Designing a nanobody against a Caballeronia host-attachment protein

The target was the protein required for attachment to host cells from Caballeronia, or possibly one domain of it: MTAITWVLAADSSRARIFETRGLTLDLQQVEDIRNPAVRAADSTDKDRESFARSVAAFLEESRLRHRFDRLRLAVESSFLDVLDEHLSSETRKLVYEKRSNDASSIDTQDARHARR

The starting nanobody, numbered sequentially like the target, was: DVQLVESGGGLVQPGGSLRLSCAYSGSISSDFPVDWYRQAPGKERELVAGIGGPEYNTADSTNYADSVKGRFTISRDSAKNTVYLQMNSLKPEDTAVYYCNANDIGVEDVGNYWGQGTQVTVSS

Co-folded model of the target and the binder:
Amino acid sequence: MTAITWVLAADSSRARIFETRGLTLDLQQVEDIRNPAVRAADSTDKDRESFARSVAAFLEESRLRHRFDRLRLAVESSFLDVLDEHLSSETRKLVYEKRSNDASSIDTQDARHARR
Amino acid sequence: DVQLVESGGGLVQPGGSLRLSCAYSGSISSDFPVDWYRQAPGKERELVAGIGGPEYNTADSTNYADSVKGRFTISRDSAKNTVYLQMNSLKPEDTAVYYCNANDIGVEDVGNYWGQGTQVTVSS
């Protein structure tokens, strides 16, 4: 029996979930969630937090249905902390990799002490 | 682009040990997540072990298939851009081609990379 791996690629406007079991060489997109409140520059901190709750709820429901065994987070830095705060403790236990996927934040500062 | 190359496979007796290497190169960080898979003849490819980066709670995250826990250890030497799979107490059912896999998934882009594989044969 092969483990099911989910990769969440997300920012404050969109969350995509890819699945692999290693059975094929391709990753399969299994979910694409868009933030209904996103209209460019008008989104608020409330909208971002509400979206993070929605994504976290989807992950928890999926965990309860045994849809994945391992989870990777590839999340834009301004959204990552907000999302992480809403993950259930049980979902966090399945996360084995958490990284920012910003192009500008492929950054040389991840070793610095002042990071949050 | 990312390139992955496995090495270290071979023929070994039951109870023996091997260490596989997955050398990675290209535009990736030294903390890039790497998974080892294996595929035995007539079977589907299965996850063996995975290693993530140190970002989560200051420790490397490792995970293992139940069939190899306690016998296999995954590790990384970031200075050499290499992930290792130490395989101890090998059994005939560990016979397979072993592949390393890495992916780099963003909101807009998906990269998924496999090595060519290295054969491990456990037989007397």

All structures and outcomes here were computed, and none rests on a measured affinity.

Trial 1 made the binder mutations D35R/Y56L. D35, in CDR1, formed a salt bridge with target R70 and a hydrogen bond to target Y96, while Y56, in CDR2, rested against target K98. In the prediction, the pair appeared to compromise binding severely. No reliable pose emerged, and the starting design stayed. An arginine facing R70 would turn attraction into repulsion, although Y56L may have contributed too.

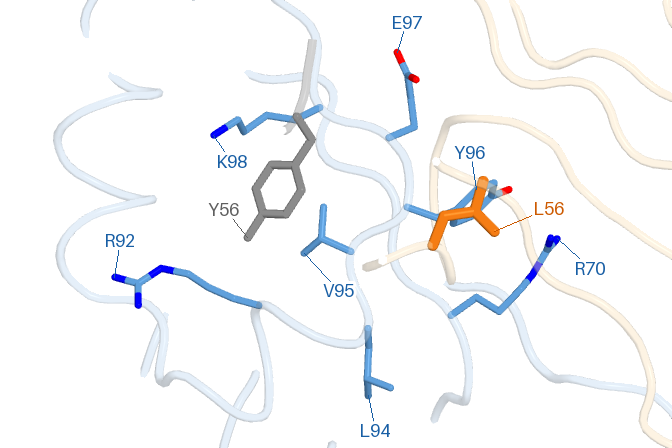
Y56L near target Y96, E97 and K98, overlaid on the earlier pose, with the old side chain gray, the new one orange and target residues blue. Throughout, dashed lines are the polar contacts of just the one model drawn; a bond that most other predictions lack is treated as absent in the text.

Trial 2 tried S29P/D35S/N103R. S29 had no steady partner, D35 held target R70 and Y96, and N103, in CDR3, touched target L27 and hydrogen-bonded to target R72. One would expect this variant to bind far more weakly than the best design so far. It could not be placed with confidence and was dropped. Plausibly, removing an acid and adding a base was a poor match for the target's arginines.

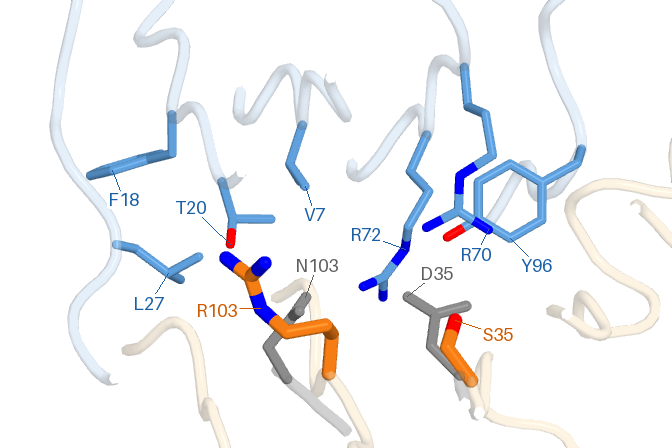
N103R and D35S, overlaid on the earlier pose, near target L27, R70, R72 and Y96.

Trial 3 tested E55L/N103T. E55, in CDR2, lay against target R99 and near the like charge of target E97, while N103 contacted L27 and R72. With these mutations in place, the modelled binder plausibly bound about the same, and they were not kept. The pose shifted, L55 settled against target Y96, E97 and K98, and T103 retained L27 and made a backbone hydrogen bond with R72. Binder G53 lost its hydrogen bond to E97, which may have offset any relief from repulsion.

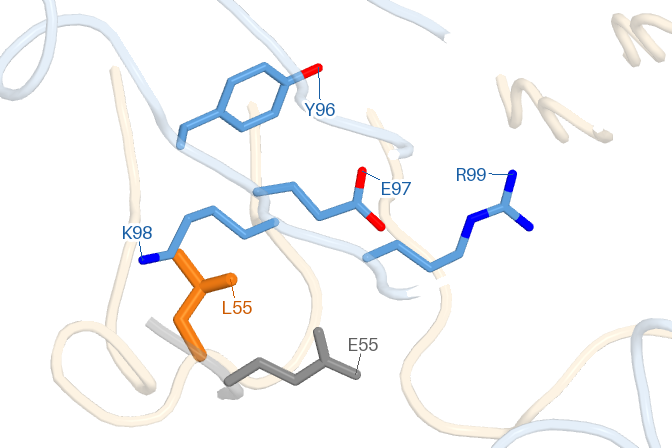
E55L beside target Y96, E97, K98 and R99.

Trial 4 combined S29K/D35G in CDR1, changing a serine without steady contacts and the aspartate that bound target R70 and Y96. In predicted binding, this made the binder inferior to the best design so far. It gave no trustworthy pose and was set aside. Glycine cannot supply the salt bridge, the likeliest explanation, though the lysine was not tested alone.

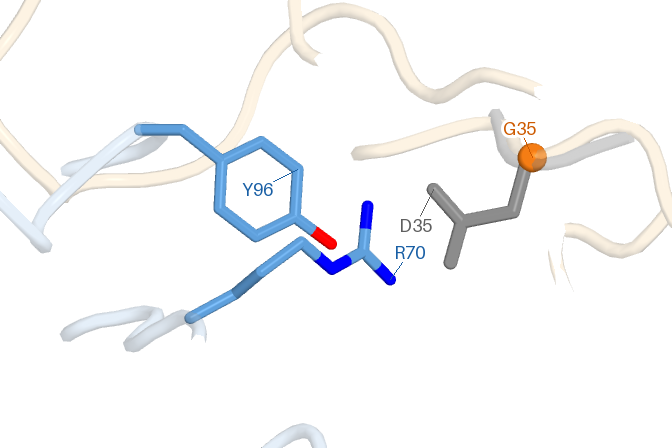
D35G, overlaid on the earlier pose, with target R70 and Y96.

Trial 5 introduced G106N/G111S in CDR3. G106 only grazed target A9, R16 and N101, and G111 had no lasting contact. The model suggested that the pair was favorable to binding, and the variant became the best design so far. The contacts were essentially unchanged and did not explain the gain. Replacing flexible glycines may have steadied the loop, but that is conjecture.

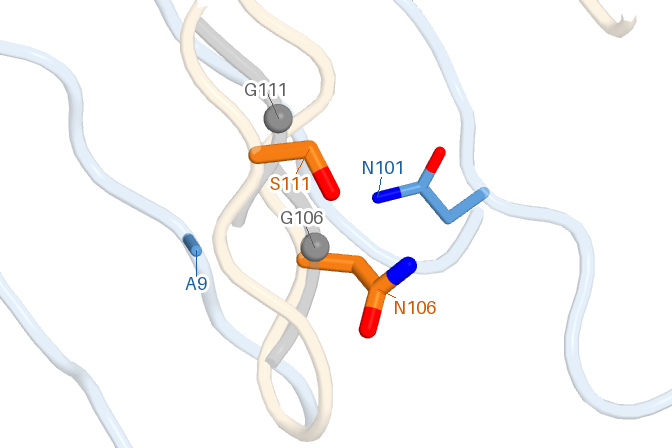
G106N and G111S, shown with target A9 and N101.

Trial 6 added P33G/G53R/V107I, one mutation in each CDR. P33 lay against target R72 and E97, and G53 made a backbone hydrogen bond to E97. V107 touched target A10, D11 and R14, with a backbone hydrogen bond to R16. With these changes, predicted binding was far better, and all three were carried forward.

The pose shifted. G33 made backbone hydrogen bonds to target R72 and E97, and R53 paired its backbone with that of target K98. I107 lay against target A9, A10 and R14 and kept the bond to R16. Binder D35 gained a salt bridge to R72 and S61 reached Y96, while N63 lost packing against R70 and E55 came near the like charge of target D84. Glycine is smaller than proline and has a free backbone NH, so it may have allowed a closer approach to the target's strands, but no single mutation could be credited.

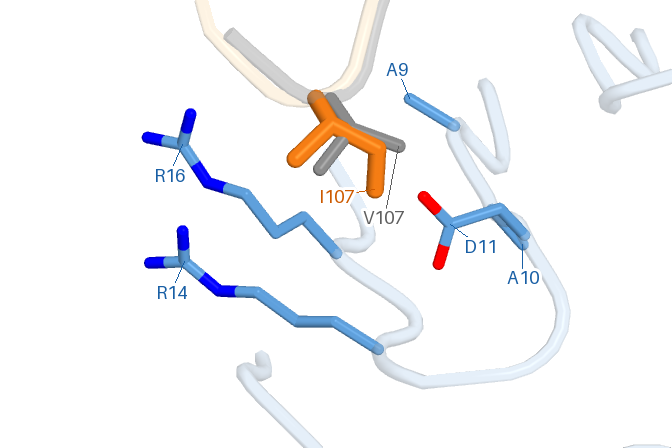
V107I among target A9, A10, D11, R14 and R16.

Trial 7 made the single mutation I105V, at a CDR3 residue nestled against target V7, F18 and L27. By the calculation, it appeared to boost binding, and this became the best design so far. V105 kept V7 and F18 but no longer packed against L27. Valine is still hydrophobic and branched, and being one carbon smaller may have let the loop sit more comfortably on this patch.

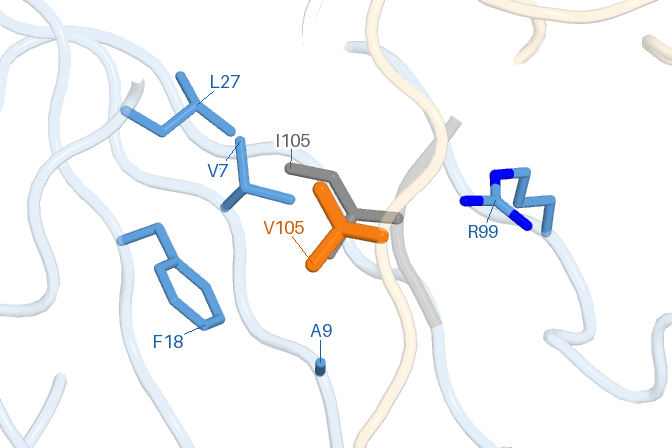
I105V with target V7, A9, F18, L27 and R99.

Trial 8 tried F32L/G33Q in CDR1. F32 only brushed target E97, whereas G33 made backbone hydrogen bonds to R72 and E97. One would expect this variant to bind much more weakly than the best design so far. No dependable pose was found, and it was discarded. A side chain at 33 may have obstructed the close backbone approach, though F32L could share the blame.

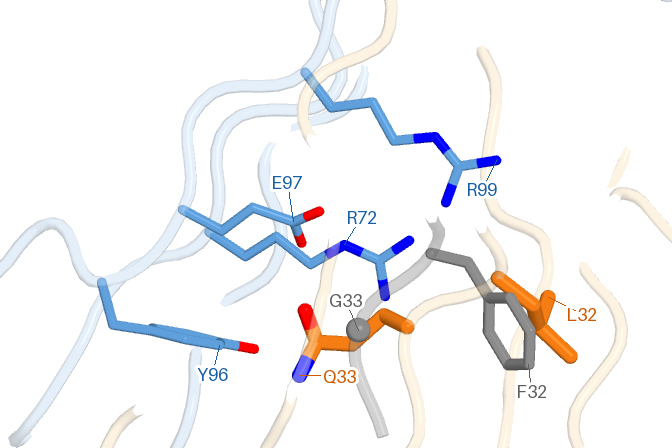
G33Q and F32L near target R72, Y96, E97 and R99.

Trial 9 tested E108I/N112T in CDR3. E108 lightly touched target R14 and R16, while N112 hydrogen-bonded to the backbone of target L25 and leaned on L27. With both in place, the modelled binder plausibly bound worse, so neither was kept. I108 just reached R16, and T112 only skimmed target L25 and D26. Binder F32 and E55 gained packing on target R99 and K98, respectively, but D35 lost its salt bridge to R72. Those gains presumably did not repay the lost polar bonds.

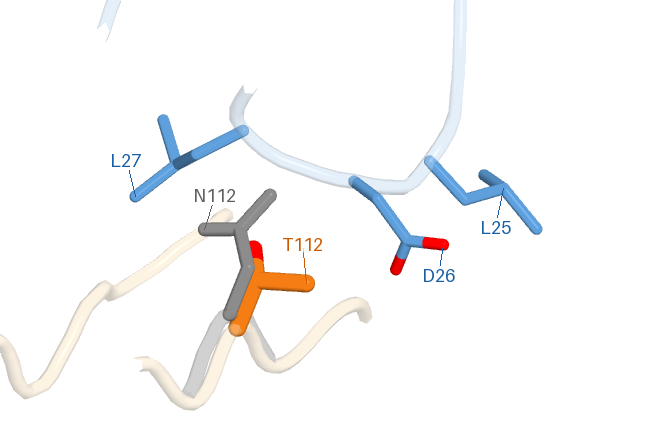
N112T beside target L25, D26 and L27.

Trial 10 combined S29Q/V34R/E55W. S29 had no regular contact, and V34 was at the fringe of target R72. E55 by now formed a salt bridge with target K98, while still near D84. In predicted binding, the variant ranked below the best design so far, which stayed. Q29 found no partner, R34 remained marginal, W55 packed against target L80 and K98, and binder F32 reached R99. Losing the salt bridge or putting a positive charge near R72 could each have been costly.

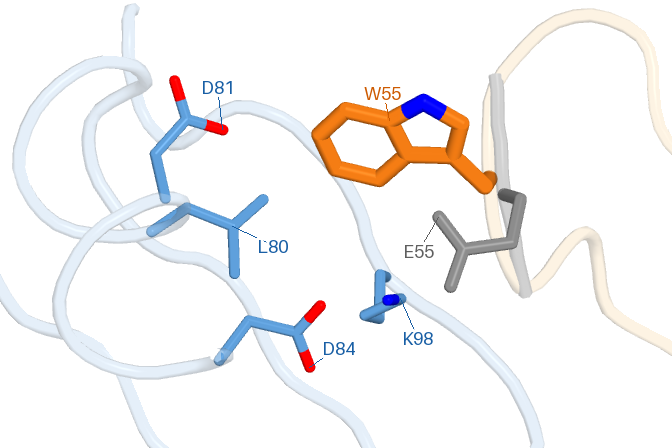
E55W with target L80, D81, D84 and K98.

Trial 11 made G50Q alone, at a CDR2 glycine in faint contact with target R70 and Y96. In the model, it seemed strongly unfavorable to binding and was rejected. No convincing pose remained. There was probably too little room for glutamine here, a reminder that a residue with little contact can matter by being small.

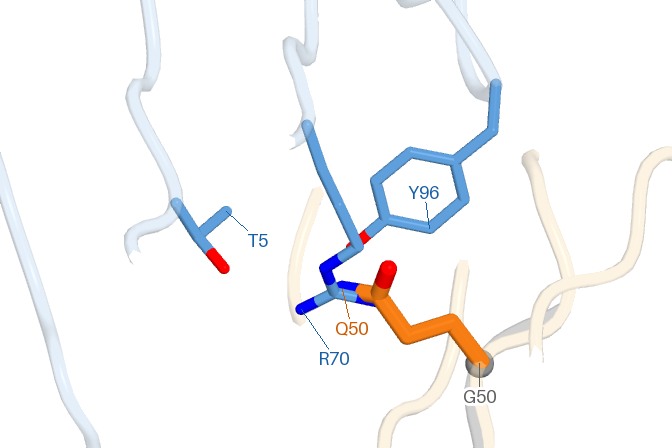
G50Q, overlaid on the earlier pose, near target T5, R70 and Y96.

Trial 12 changed the next residue, with I51Y. The isoleucine scarcely touched target Y96. With this mutation, predicted binding was far poorer, and I51 stayed. The pose shifted and Y51 only grazed target E97. Binder D31, E44 and Y56 picked up contacts with target R99, T2 and K98, respectively, but G33 lost its backbone bonds and D35 its salt bridge to R70. The bulky ring may have acted indirectly, by disturbing the binder's own packing.

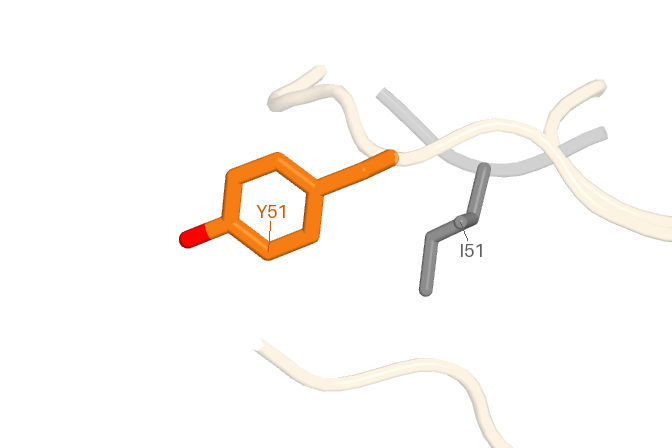
I51Y, with no target residue close enough to be drawn.

Trial 13 tested N106T in CDR3, where the asparagine had come to rest against target N101. According to the prediction, the mutation appeared neutral, and it was not adopted. T106 made only light contact with target A9, R16 and N101. Packing on N101 thus seemed to matter little, with either small polar residue serving.

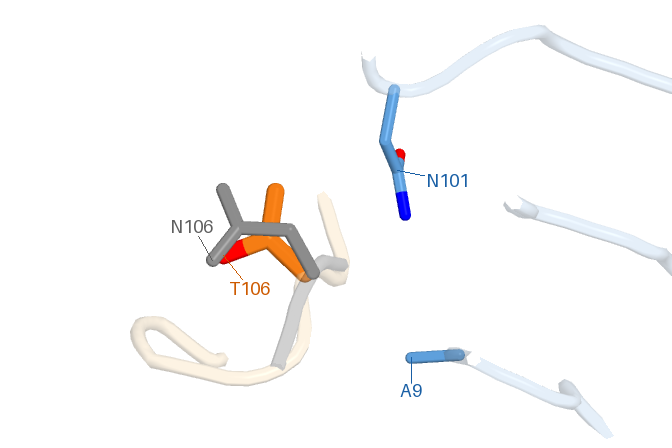
N106T beside target A9 and N101.

Trial 14 made D35E alone. The aspartate formed salt bridges with target R70 and R72 and a hydrogen bond to Y96. One would expect the variant to bind far more weakly than the best design so far. It had no reliable pose and was dropped. Glutamate keeps the charge and adds just one methylene, so this site apparently required the right reach as well as an acid. That reading also fitted the losses in variants carrying arginine, serine or glycine here.

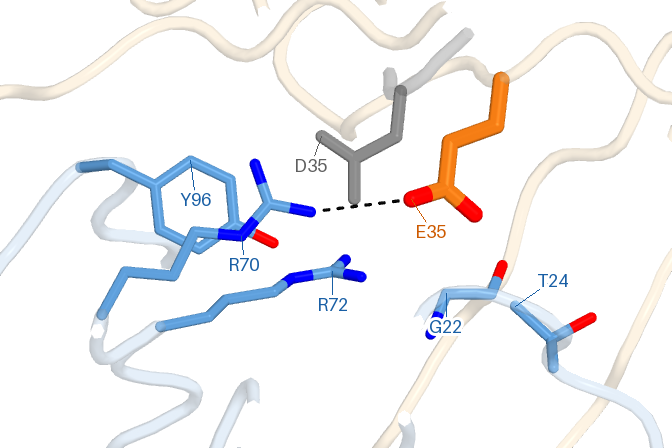
D35E with target G22, T24, R70, R72 and Y96.

Trial 15 tried S29N/G33H/N112G. S29 lacked a steady contact, G33 bonded through its backbone to target R72 and E97, and N112 held target L25 and L27. With these in place, the modelled binder plausibly bound much worse, and they were abandoned. The complex could not be modelled confidently. Histidine may have crowded position 33 while glycine removed the side-chain bond at 112, but the effects could not be separated.

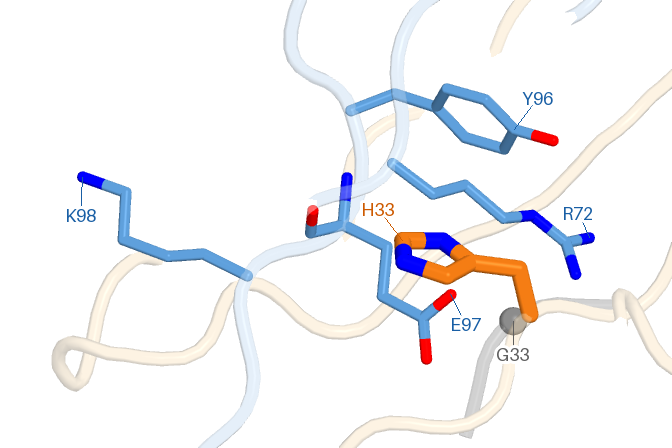
G33H, overlaid on the earlier pose, near target R72, Y96, E97 and K98.

Trial 16 paired R53F/D104Y. R53 made backbone-to-backbone hydrogen bonds with target Y96 and K98, and D104, in CDR3, formed a salt bridge with target R99. In predicted binding, this left the binder far inferior to the best design so far, which was retained. No credible pose appeared. Tyrosine could not replace the charge pairing with R99, and although phenylalanine has the same backbone groups as arginine, its ring may have fitted badly.

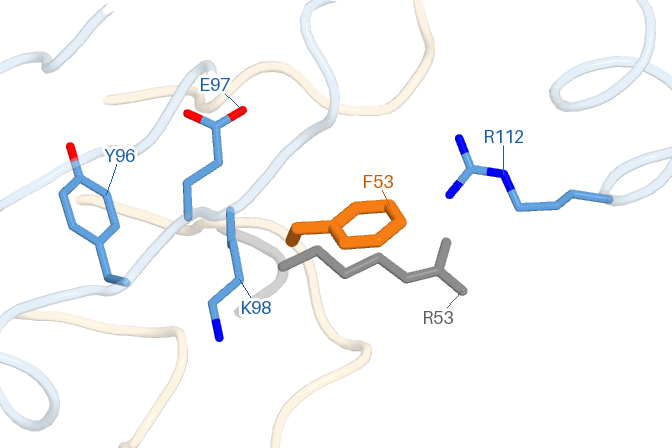
R53F, overlaid on the earlier pose, with target Y96, E97, K98 and R112.

Trial 17 combined G33R/N103W/N106T. G33 bonded to target R72 and E97, N103 touched target L27, and N106 touched target N101. The computation suggested that the set was highly unfavorable to binding. It yielded no dependable pose and was not kept. Since N106T alone had been neutral, suspicion fell on the large side chains at 33 and 103, either of which could have crowded the area around R72.

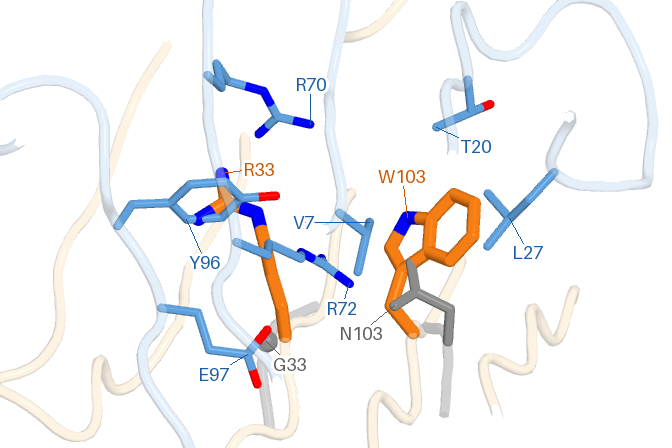
G33R and N103W, overlaid on the earlier pose, near target L27, R70, R72 and E97.

Trial 18 tested Y56G/N103L. Y56 no longer had a steady target contact, and N103 lay against target L27. With these mutations, predicted binding was poorer, and the best design so far stood. G56 found no partner, while L103 packed against target L27 and R72. Binder E55 left the vicinity of target D84, but N112 lost its packing on L27 and W114 its packing on target G22. Leucine may have displaced its neighbors, or glycine may have loosened CDR2.

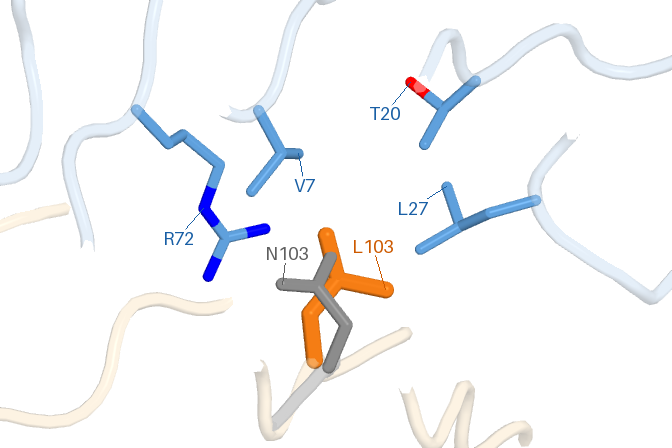
N103L among target V7, T20, L27 and R72.

The overall best design came from trial 7 and carried P33G/G53R/I105V/G106N/V107I/G111S. It had a confidently modelled interface and was predicted to bind far better than the start. Its sequence was: DVQLVESGGGLVQPGGSLRLSCAYSGSISSDFGVDWYRQAPGKERELVAGIGRPEYNTADSTNYADSVKGRFTISRDSAKNTVYLQMNSLKPEDTAVYYCNANDVNIEDVSNYWGQGTQVTVSS

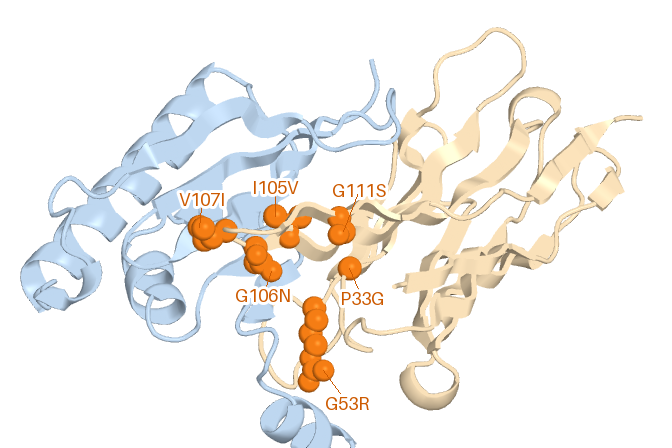
The final complex, with the target pale blue, the binder pale orange and the side chains that differ from the start as orange spheres.

So what did this target want? The predictions favored aspartate at binder position 35, meeting target R70, R72 and Y96, where even glutamate would not do. They favored glycine at 33 and 50, isoleucine at 51, and close backbone contact between R53 and the target segment from Y96 to K98. Acids at binder 55 and 104 complemented target K98 and R99, though neither was tested alone.

In CDR3, the predictions favored valine at 105 against target V7 and F18, and a small polar residue at 103 and 106. The best design also placed hydrophobic I107 on target A9 and A10 and V110 on F18 and L27, while N112 and framework W114 hydrogen-bonded to the backbone of target L25. The changes to avoid, by these predictions, were replacing D35, adding bulk at 33, 50, 51 or 103, and giving up the hydrogen bond at 112, with the evidence firmest at 35, 50 and 51, where single mutations were tried.